Engineer: The target is D-lyxose ketol-isomerase: MLRSELNEIIRAGEDFIASFGFKMPPFAAWSPADWRANKDRAGAIIGPRLGWDITDYGFGSFTKKGLLLFTVRNGTLDNLKRGTGMVYAEKIMISRANQLTPMHWHKMKTEDIIVRGGAPLEVKLYNVAADGVSIDRERPVTVMCDGLARTVAPGGTVVLEPGESITLEPGQAHAFWGKDGDCLIGEVSTVNDDETDNYFLEPVSRFPSVEEEAEAYRLIVPDYKGL

The starting minibinder is: QEEYKELAEEEALKVVEKLKEEEVSKELKELYEKYKNNPNFIIQAPNALDVDGKRYGLHVIITKDNVKIRVTDPEEGKEKVLVLTFKEYGLE

Predicted structure:
Amino acid sequence: MLRSELNEIIRAGEDFIASFGFKMPPFAAWSPADWRANKDRAGAIIGPRLGWDITDYGFGSFTKKGLLLFTVRNGTLDNLKRGTGMVYAEKIMISRANQLTPMHWHKMKTEDIIVRGGAPLEVKLYNVAADGVSIDRERPVTVMCDGLARTVAPGGTVVLEPGESITLEPGQAHAFWGKDGDCLIGEVSTVNDDETDNYFLEPVSRFPSVEEEAEAYRLIVPDYKGL
Amino acid sequence: QEEYKELAEEEALKVVEKLKEEEVSKELKELYEKYKNNPNFIIQAPNALDVDGKRYGLHVIITKDNVKIRVTDPEEGKEKVLVLTFKEYGLE
């Protein structure tokens, strides 16, 4: 992906988020110069990998398969095991119209995906098979949506309108997209570990290859190693 | 949430040796070649193997530095992470 493409994705994302009145933490607006000025005191932002995150999953077409994310807060797996410190995560995400987040599941993470505004979110569901690495094509999937159960056939979908949410437990495989429009999505979860707790049904590359043909508008999480 | 117990290293190595007898998929090789020069490179891929009548889940994580393979025995609730070079895994 070109740096200028990342810049435009983030600018559009900022405007979309703001149109719903969602207030971002101050570091969401840091320029590269702001990051350089604050790097020595930003350990609690850099360490948990908070901030902007963009993926095309290695498929080379962000608008077809991709996601814009912002991690607002995150704990650690050590804290979760100890039951002290921060043991939860919060993200805001944008799925564009029919922009696929590929089928995946978590081994550890329980999450709620919450539609904050815009178009509905469509979520395709399977149970994970007994082998832990494939999908179960036979058993129906039951999920909790705002305290009420919904059941779909394997590969069936749940449509979430603004204000609705879905609880996704370990072993519930899901893919999602903005249904015919751009969707603002909140996520609250137990600790998020993008390195070890994402099981994709197809091979993916989680972080983009960036051609630095322009100056960065905002840093993304992978840029922090250059600070 | 219940943490998996440690799978014996010898058992995990046996599974990985069986995995190495299979060619790395064309899809995974193509993805590696496309992204291997990305300094933020992480590829995540599922796999599964039957070894001595037992089915293991595999989670392959390829980074700029190495290949990590999480070997899981879901019946016993045990797992082990092994680290390979790209050459050992069959990417080079």

How does it sit?

Analyst: Against a site made mostly of loops. Binder Ile42 and Gln44 form backbone hydrogen bonds with target Arg206 and Val204. The binder's second helix covers target Pro203 and Ser205, while binder Arg55 and Glu79 form salt bridges with target Asp131 and Lys107. All structures and outcomes here are computed, not measured.

Engineer: If I introduce Tyr4Met, does binding go down?

Analyst: No, predicted binding goes up, and this mutant becomes the incumbent. The loop tyrosine rested against target Lys107, while methionine finds no lasting partner. Binder Pro46 gains target Trp105 and Val133, but hydrogen bonds are lost elsewhere, so the contacts give no clear explanation.

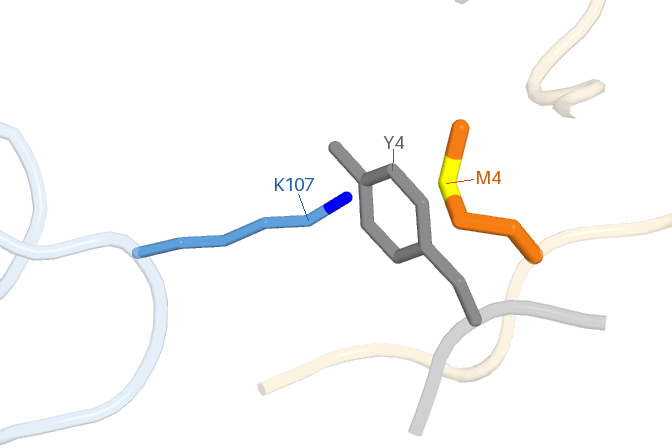
Tyr4Met beside target Lys107, with the old side chain gray, the new one orange and target residues blue. Dashes in these pictures mark polar contacts in a single prediction; only those that persist from model to model count as bonds in the text.

Engineer: Does the mutant with Gln1Glu and Asn40Leu bind less well than the incumbent?

Analyst: Yes, far less well in the prediction, with no reliable placement. Gln1 only grazed the target, whereas the loop residue Asn40 touched target Pro222 and hydrogen-bonded to Lys225. Leucine's side chain cannot make that bond, but either swap could be responsible.

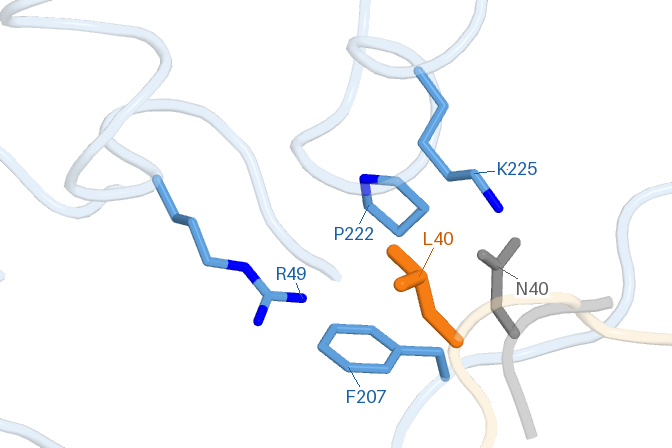
Asn40Leu near target Phe207, Pro222 and Lys225.

Engineer: Would leaving Pro46Val off the panel mean missing a better binder?

Analyst: Yes, it is predicted to bind better and becomes the incumbent. On the binder's first strand, valine keeps target Trp105, Val133 and Leu201 and trades Phe200 for Tyr199. Its branched, nonpolar side chain suits strands and plausibly fits this hydrophobic patch.

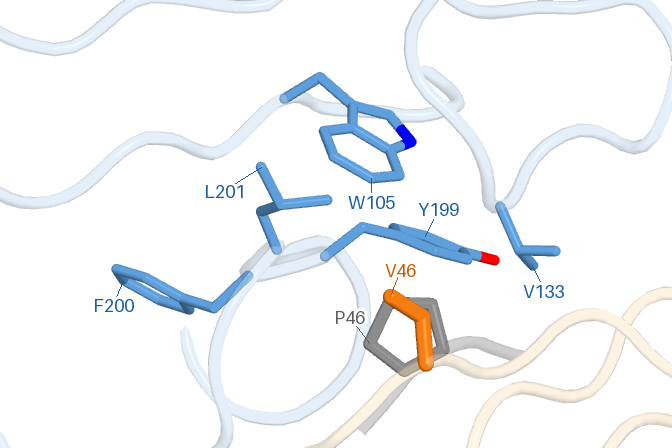
Pro46Val among target Trp105, Val133, Tyr199, Phe200 and Leu201.

Engineer: How would Ile43Ser with Ala45Ile change engagement with the target?

Analyst: Modelled engagement weakens sharply, and no convincing pose emerges. On that same strand, Ile43 lay against target Ser205 and Ala45 against Pro203. Serine gives up nonpolar surface and isoleucine may crowd the proline, though their effects can't be separated.

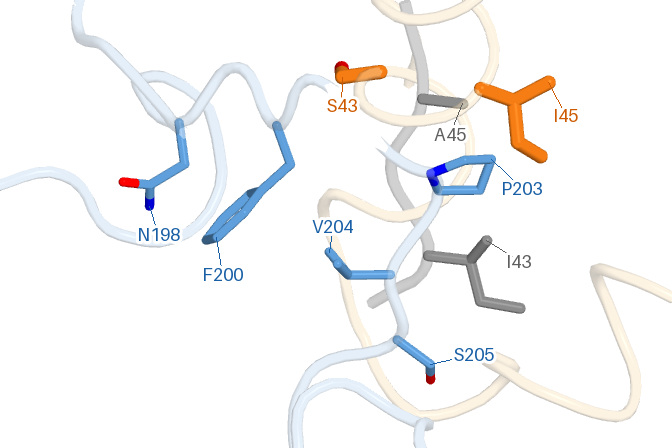
Ile43Ser and Ala45Ile, laid onto the earlier pose, near target Pro203, Val204 and Ser205.

Engineer: With Leu31Val and Asn40Leu, does binding drop?

Analyst: Yes, predicted binding drops steeply, without a dependable pose. Leu31 reached from the helix to target Pro203 and Val204, which valine may be too short to do. Asn40 touched target Pro222. Asn40Leu is suspect again, but it isn't isolated.

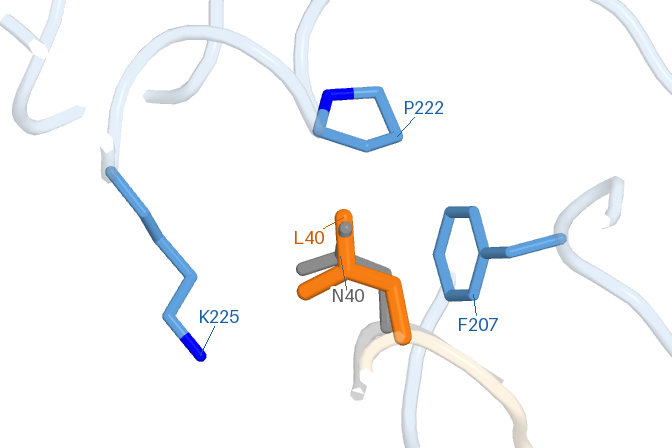
Asn40Leu beside target Phe207, Pro222 and Lys225.

Engineer: Does Gln44Leu with Val46Tyr bind less well than the incumbent?

Analyst: Yes, it is expected to bind less well. Leu44 keeps the backbone bond to target Val204 but moves from Asn198 to Phe200. Tyr46 hydrogen-bonds to the backbone of target Val133 and Phe200, yet loses Leu201, and binder Asn38 loses its bond to target Phe207. The larger ring may shift the fit, though Gln44Leu could matter too.

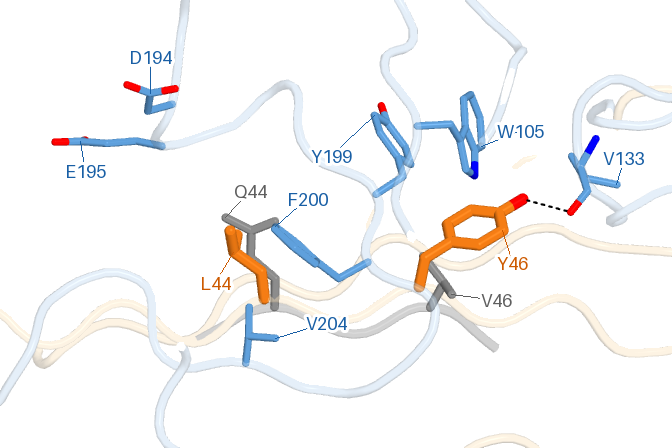
Gln44Leu and Val46Tyr near target Trp105, Val133, Tyr199, Phe200 and Val204.

Engineer: Would skipping Ile42Gln with Val46Pro cost me a better binder?

Analyst: No, predicted binding declines severely, and the placement becomes uncertain. Proline simply restores an earlier design that docked, which points to Ile42Gln. Isoleucine lay against target Glu195 and Phe207, and polar glutamine is probably a poor partner for that ring.

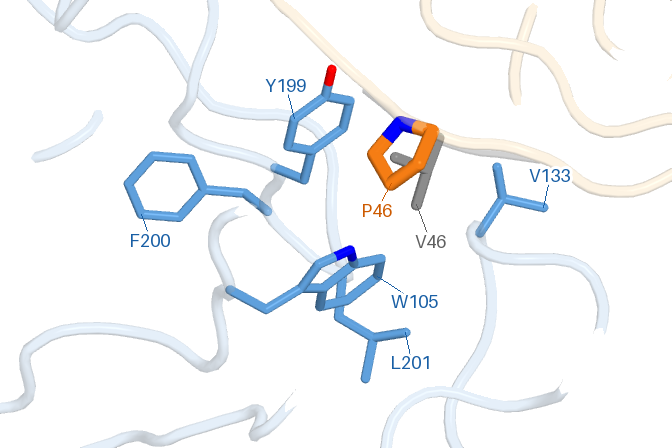
Val46Pro among target Trp105, Val133, Tyr199, Phe200 and Leu201.

Engineer: How would Gln1Gly change engagement?

Analyst: Computed engagement is about unchanged, so the incumbent stays. The terminal glutamine only brushed target Met108, and glycine makes no persistent contact. That side chain appears dispensable.

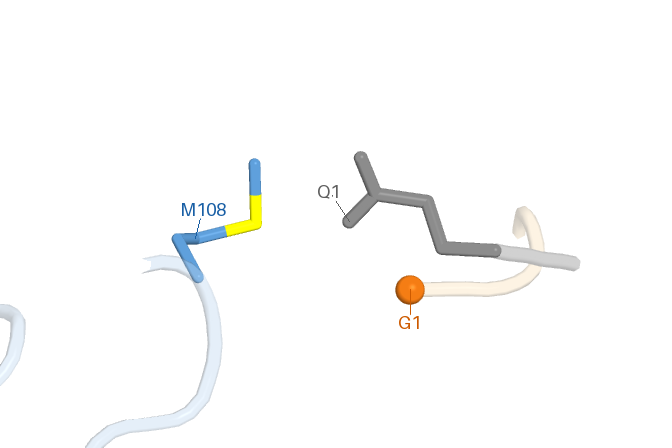
Gln1Gly near target Met108.

Engineer: If I introduce Val46Lys and Ile61Tyr, does binding go down?

Analyst: Yes, it falls heavily in the model, with no trustworthy pose. Lysine would bring charge into valine's hydrophobic patch. Tyrosine adds bulk on the second strand, where Ile61 skimmed target Glu195 and Thr196. Either could be costly.

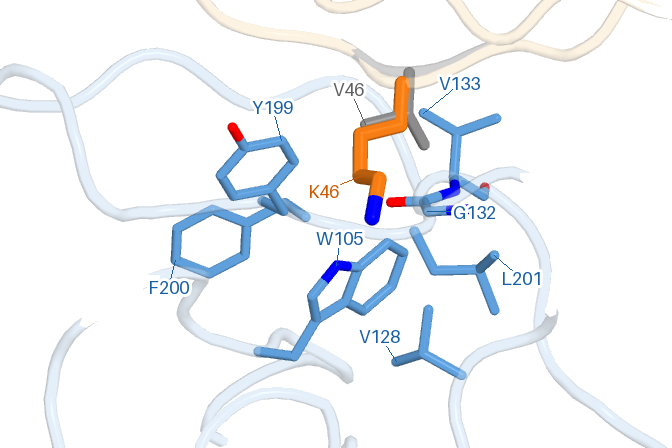
Val46Lys, laid onto the earlier pose, near target Trp105, Val133, Tyr199 and Leu201.

Engineer: Does Asn40Thr bind less well than the incumbent?

Analyst: No, about as well by prediction, and it isn't carried forward. Threonine keeps asparagine's contact with target Pro222 and also touches Lys225. A small polar alternative seems acceptable here.

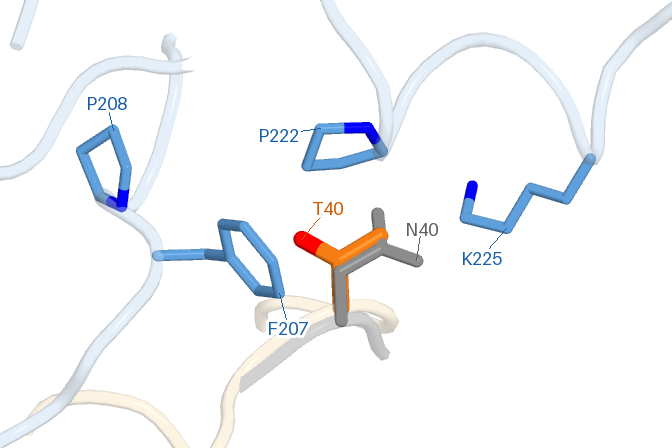
Asn40Thr near target Pro208, Pro222 and Lys225.

Engineer: Suppose I drop Glu27Tyr with Arg70Lys. Do I miss a better binder?

Analyst: No, expected binding is far weaker. Helix position 27 meets target Pro203 with either residue. On the third strand, Arg70 sat near the like charge of target Lys107, while lysine only grazes target Tyr199. Binder Ile43 also loses target Ser205. These changes don't readily explain so large a decline.

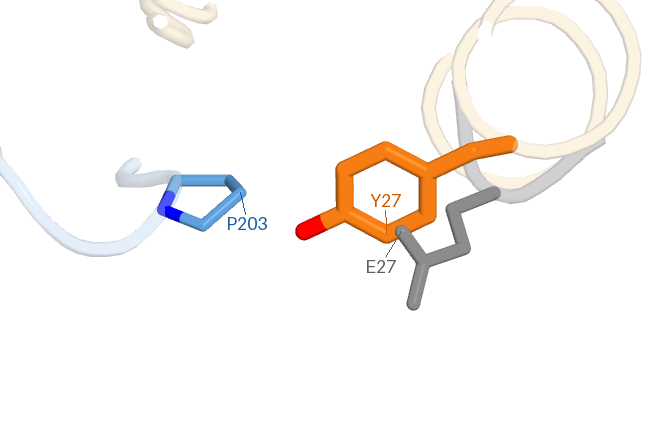
Glu27Tyr beside target Pro203, with the old binder laid onto the new pose.

Engineer: What do Tyr35His and Ile42Leu do to engagement?

Analyst: They strengthen it in the prediction, giving a new incumbent. Histidine keeps target Ser205 but loses Gly58. Leucine retains target Glu195, Phe207 and the backbone bond to Arg206, and now also nestles against that arginine. Binder Pro39 gains a backbone bond to target Lys225. The fit may be snugger, but neither swap earns the credit alone.

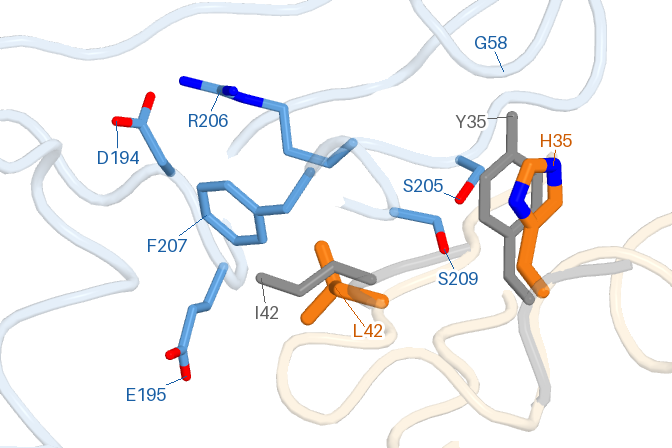
Tyr35His and Ile42Leu near target Gly58, Glu195, Ser205, Arg206 and Phe207.

Engineer: Does binding go down with His59Lys?

Analyst: Yes, predicted binding plunges, and no credible pose is found. From the second strand, histidine hydrogen-bonded to the backbone of target Asn198 and leaned on Tyr199. Flexible lysine may not reproduce that arrangement in this particular design.

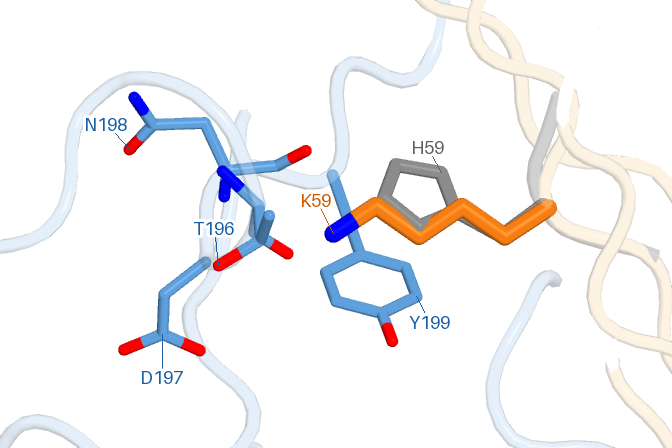
His59Lys, laid onto the earlier pose, near target Thr196, Asn198 and Tyr199.

Engineer: Does Glu27Tyr with Asn47Tyr bind less well than the incumbent?

Analyst: No, it is modelled to bind about as well, and the incumbent stays. Tyr27 still meets target Pro203. Asn47, on the first strand, brushed target Val133, and tyrosine merely brushes that and Pro203. This shifts suspicion for the earlier decline toward Arg70Lys, although the background differs.

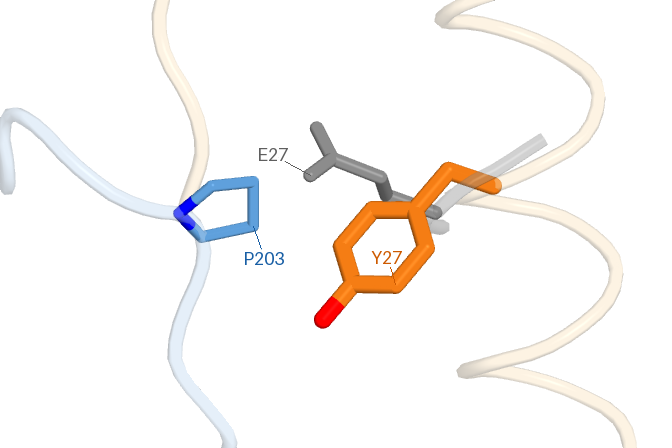
Glu27Tyr beside target Pro203.

Engineer: Would omitting Ala45Gly with Asn47Val mean missing a better binder?

Analyst: Yes, predicted binding improves, and this becomes the incumbent. Glycine loosens alanine's contact with target Pro203, while valine, like asparagine, only grazes target Val133. Binder Leu28 now reaches Pro203, and His35 hydrogen-bonds to target Ser209, though Pro39 loses its bond. Removing a methyl group might let the helix settle closer, but valine's preference for strands could also help.

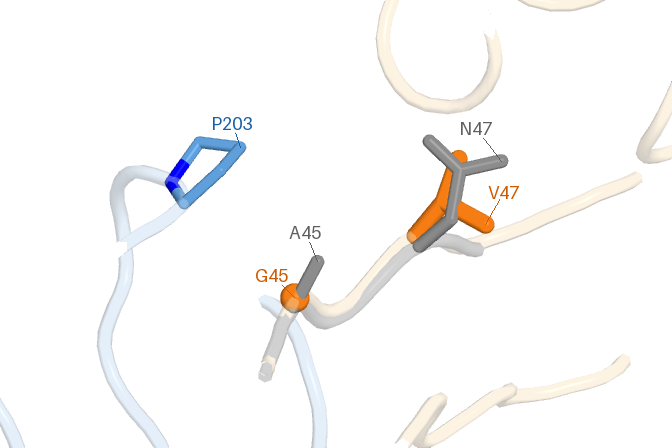
Ala45Gly and Asn47Val, shown with target Pro203.

Engineer: How would Lys18Glu with His59Lys change engagement?

Analyst: Computed engagement stays about level, so neither is kept. Position 18, on the first helix, has no lasting target contact either way. Lys59 preserves histidine's contacts and adds a hydrogen bond to target Thr196's backbone. Binder Gln44 trades packing against target Asn198 and Phe200 for bonds to their backbone, while Leu28 loses target Pro203.

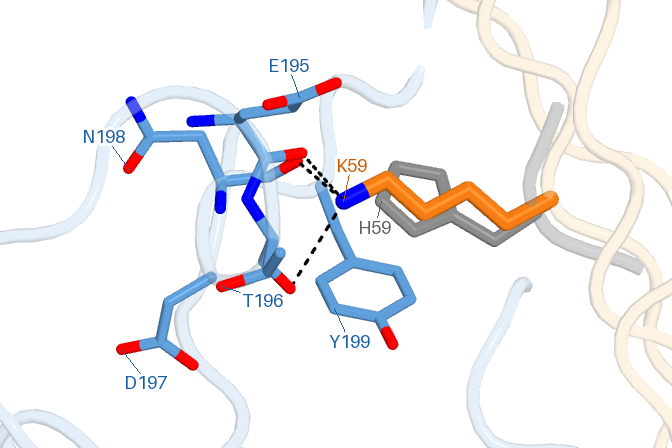
His59Lys near target Thr196, Asn198 and Tyr199.

Engineer: And if I introduce His59Lys alone on this incumbent, does binding go down?

Analyst: No, predicted binding holds steady, and the incumbent remains. Lysine bonds to the backbone of target Glu195, Thr196 and Asn198, but binder Val46 loses target Tyr199 and Ile61 loses Thr196. So Lys18Glu isn't needed for tolerance. The swaps at 45 and 47 apparently make this once damaging change acceptable.

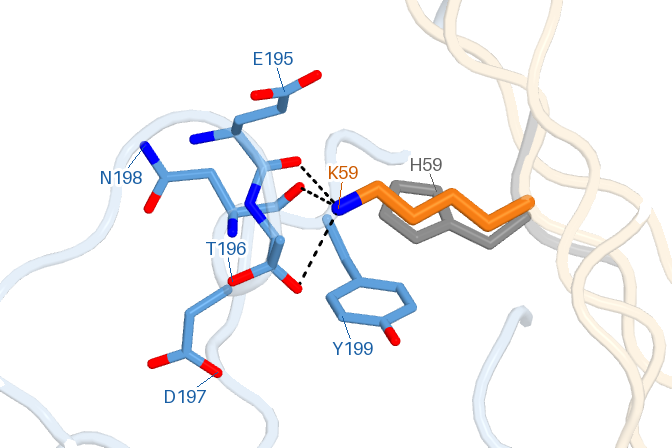
His59Lys near target Glu195, Thr196, Asn198 and Tyr199.

Engineer: Which design comes out best overall?

Analyst: The one carrying Tyr4Met, Tyr35His, Ile42Leu, Ala45Gly, Pro46Val and Asn47Val. It is predicted to bind far better than the start, with a confidently modelled interface.

Its sequence is: QEEMKELAEEEALKVVEKLKEEEVSKELKELYEKHKNNPNFLIQGVVALDVDGKRYGLHVIITKDNVKIRVTDPEEGKEKVLVLTFKEYGLE

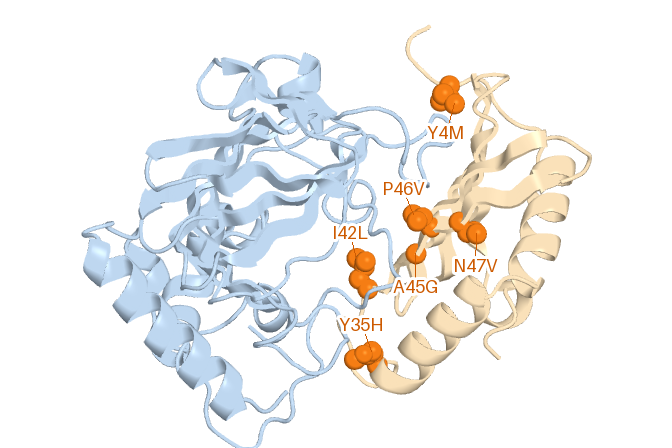
The whole final complex, with the target pale blue, the binder pale orange and side chains that differ from the start as orange spheres.

Engineer: What does this target want from a binder?

Analyst: The predictions favor backbone pairing from binder positions 42 and 44 to target Arg206 and Val204, surrounded by well-fitted nonpolar side chains. That means leucine at 42 against target Phe207, valine at 46 against target Val133, Tyr199 and Leu201, and binder Leu28 and Leu31 over target Pro203. They favor keeping Ile43, with glycine at 45 paired with valine at 47. Around that core, the preferred design has binder His35 bonding to target Ser209, His59 bonding to target Asn198, a small polar residue at 40, and the salt bridges from binder Arg55 and Glu79.

They argue against glutamine at 42 and, less certainly because the swaps came in pairs, leucine at 40, bulk at 45, lysine or tyrosine at 46, and lysine at 70. Lysine at 59 depends on the surrounding design, and even its extra hydrogen bonds bring no predicted gain.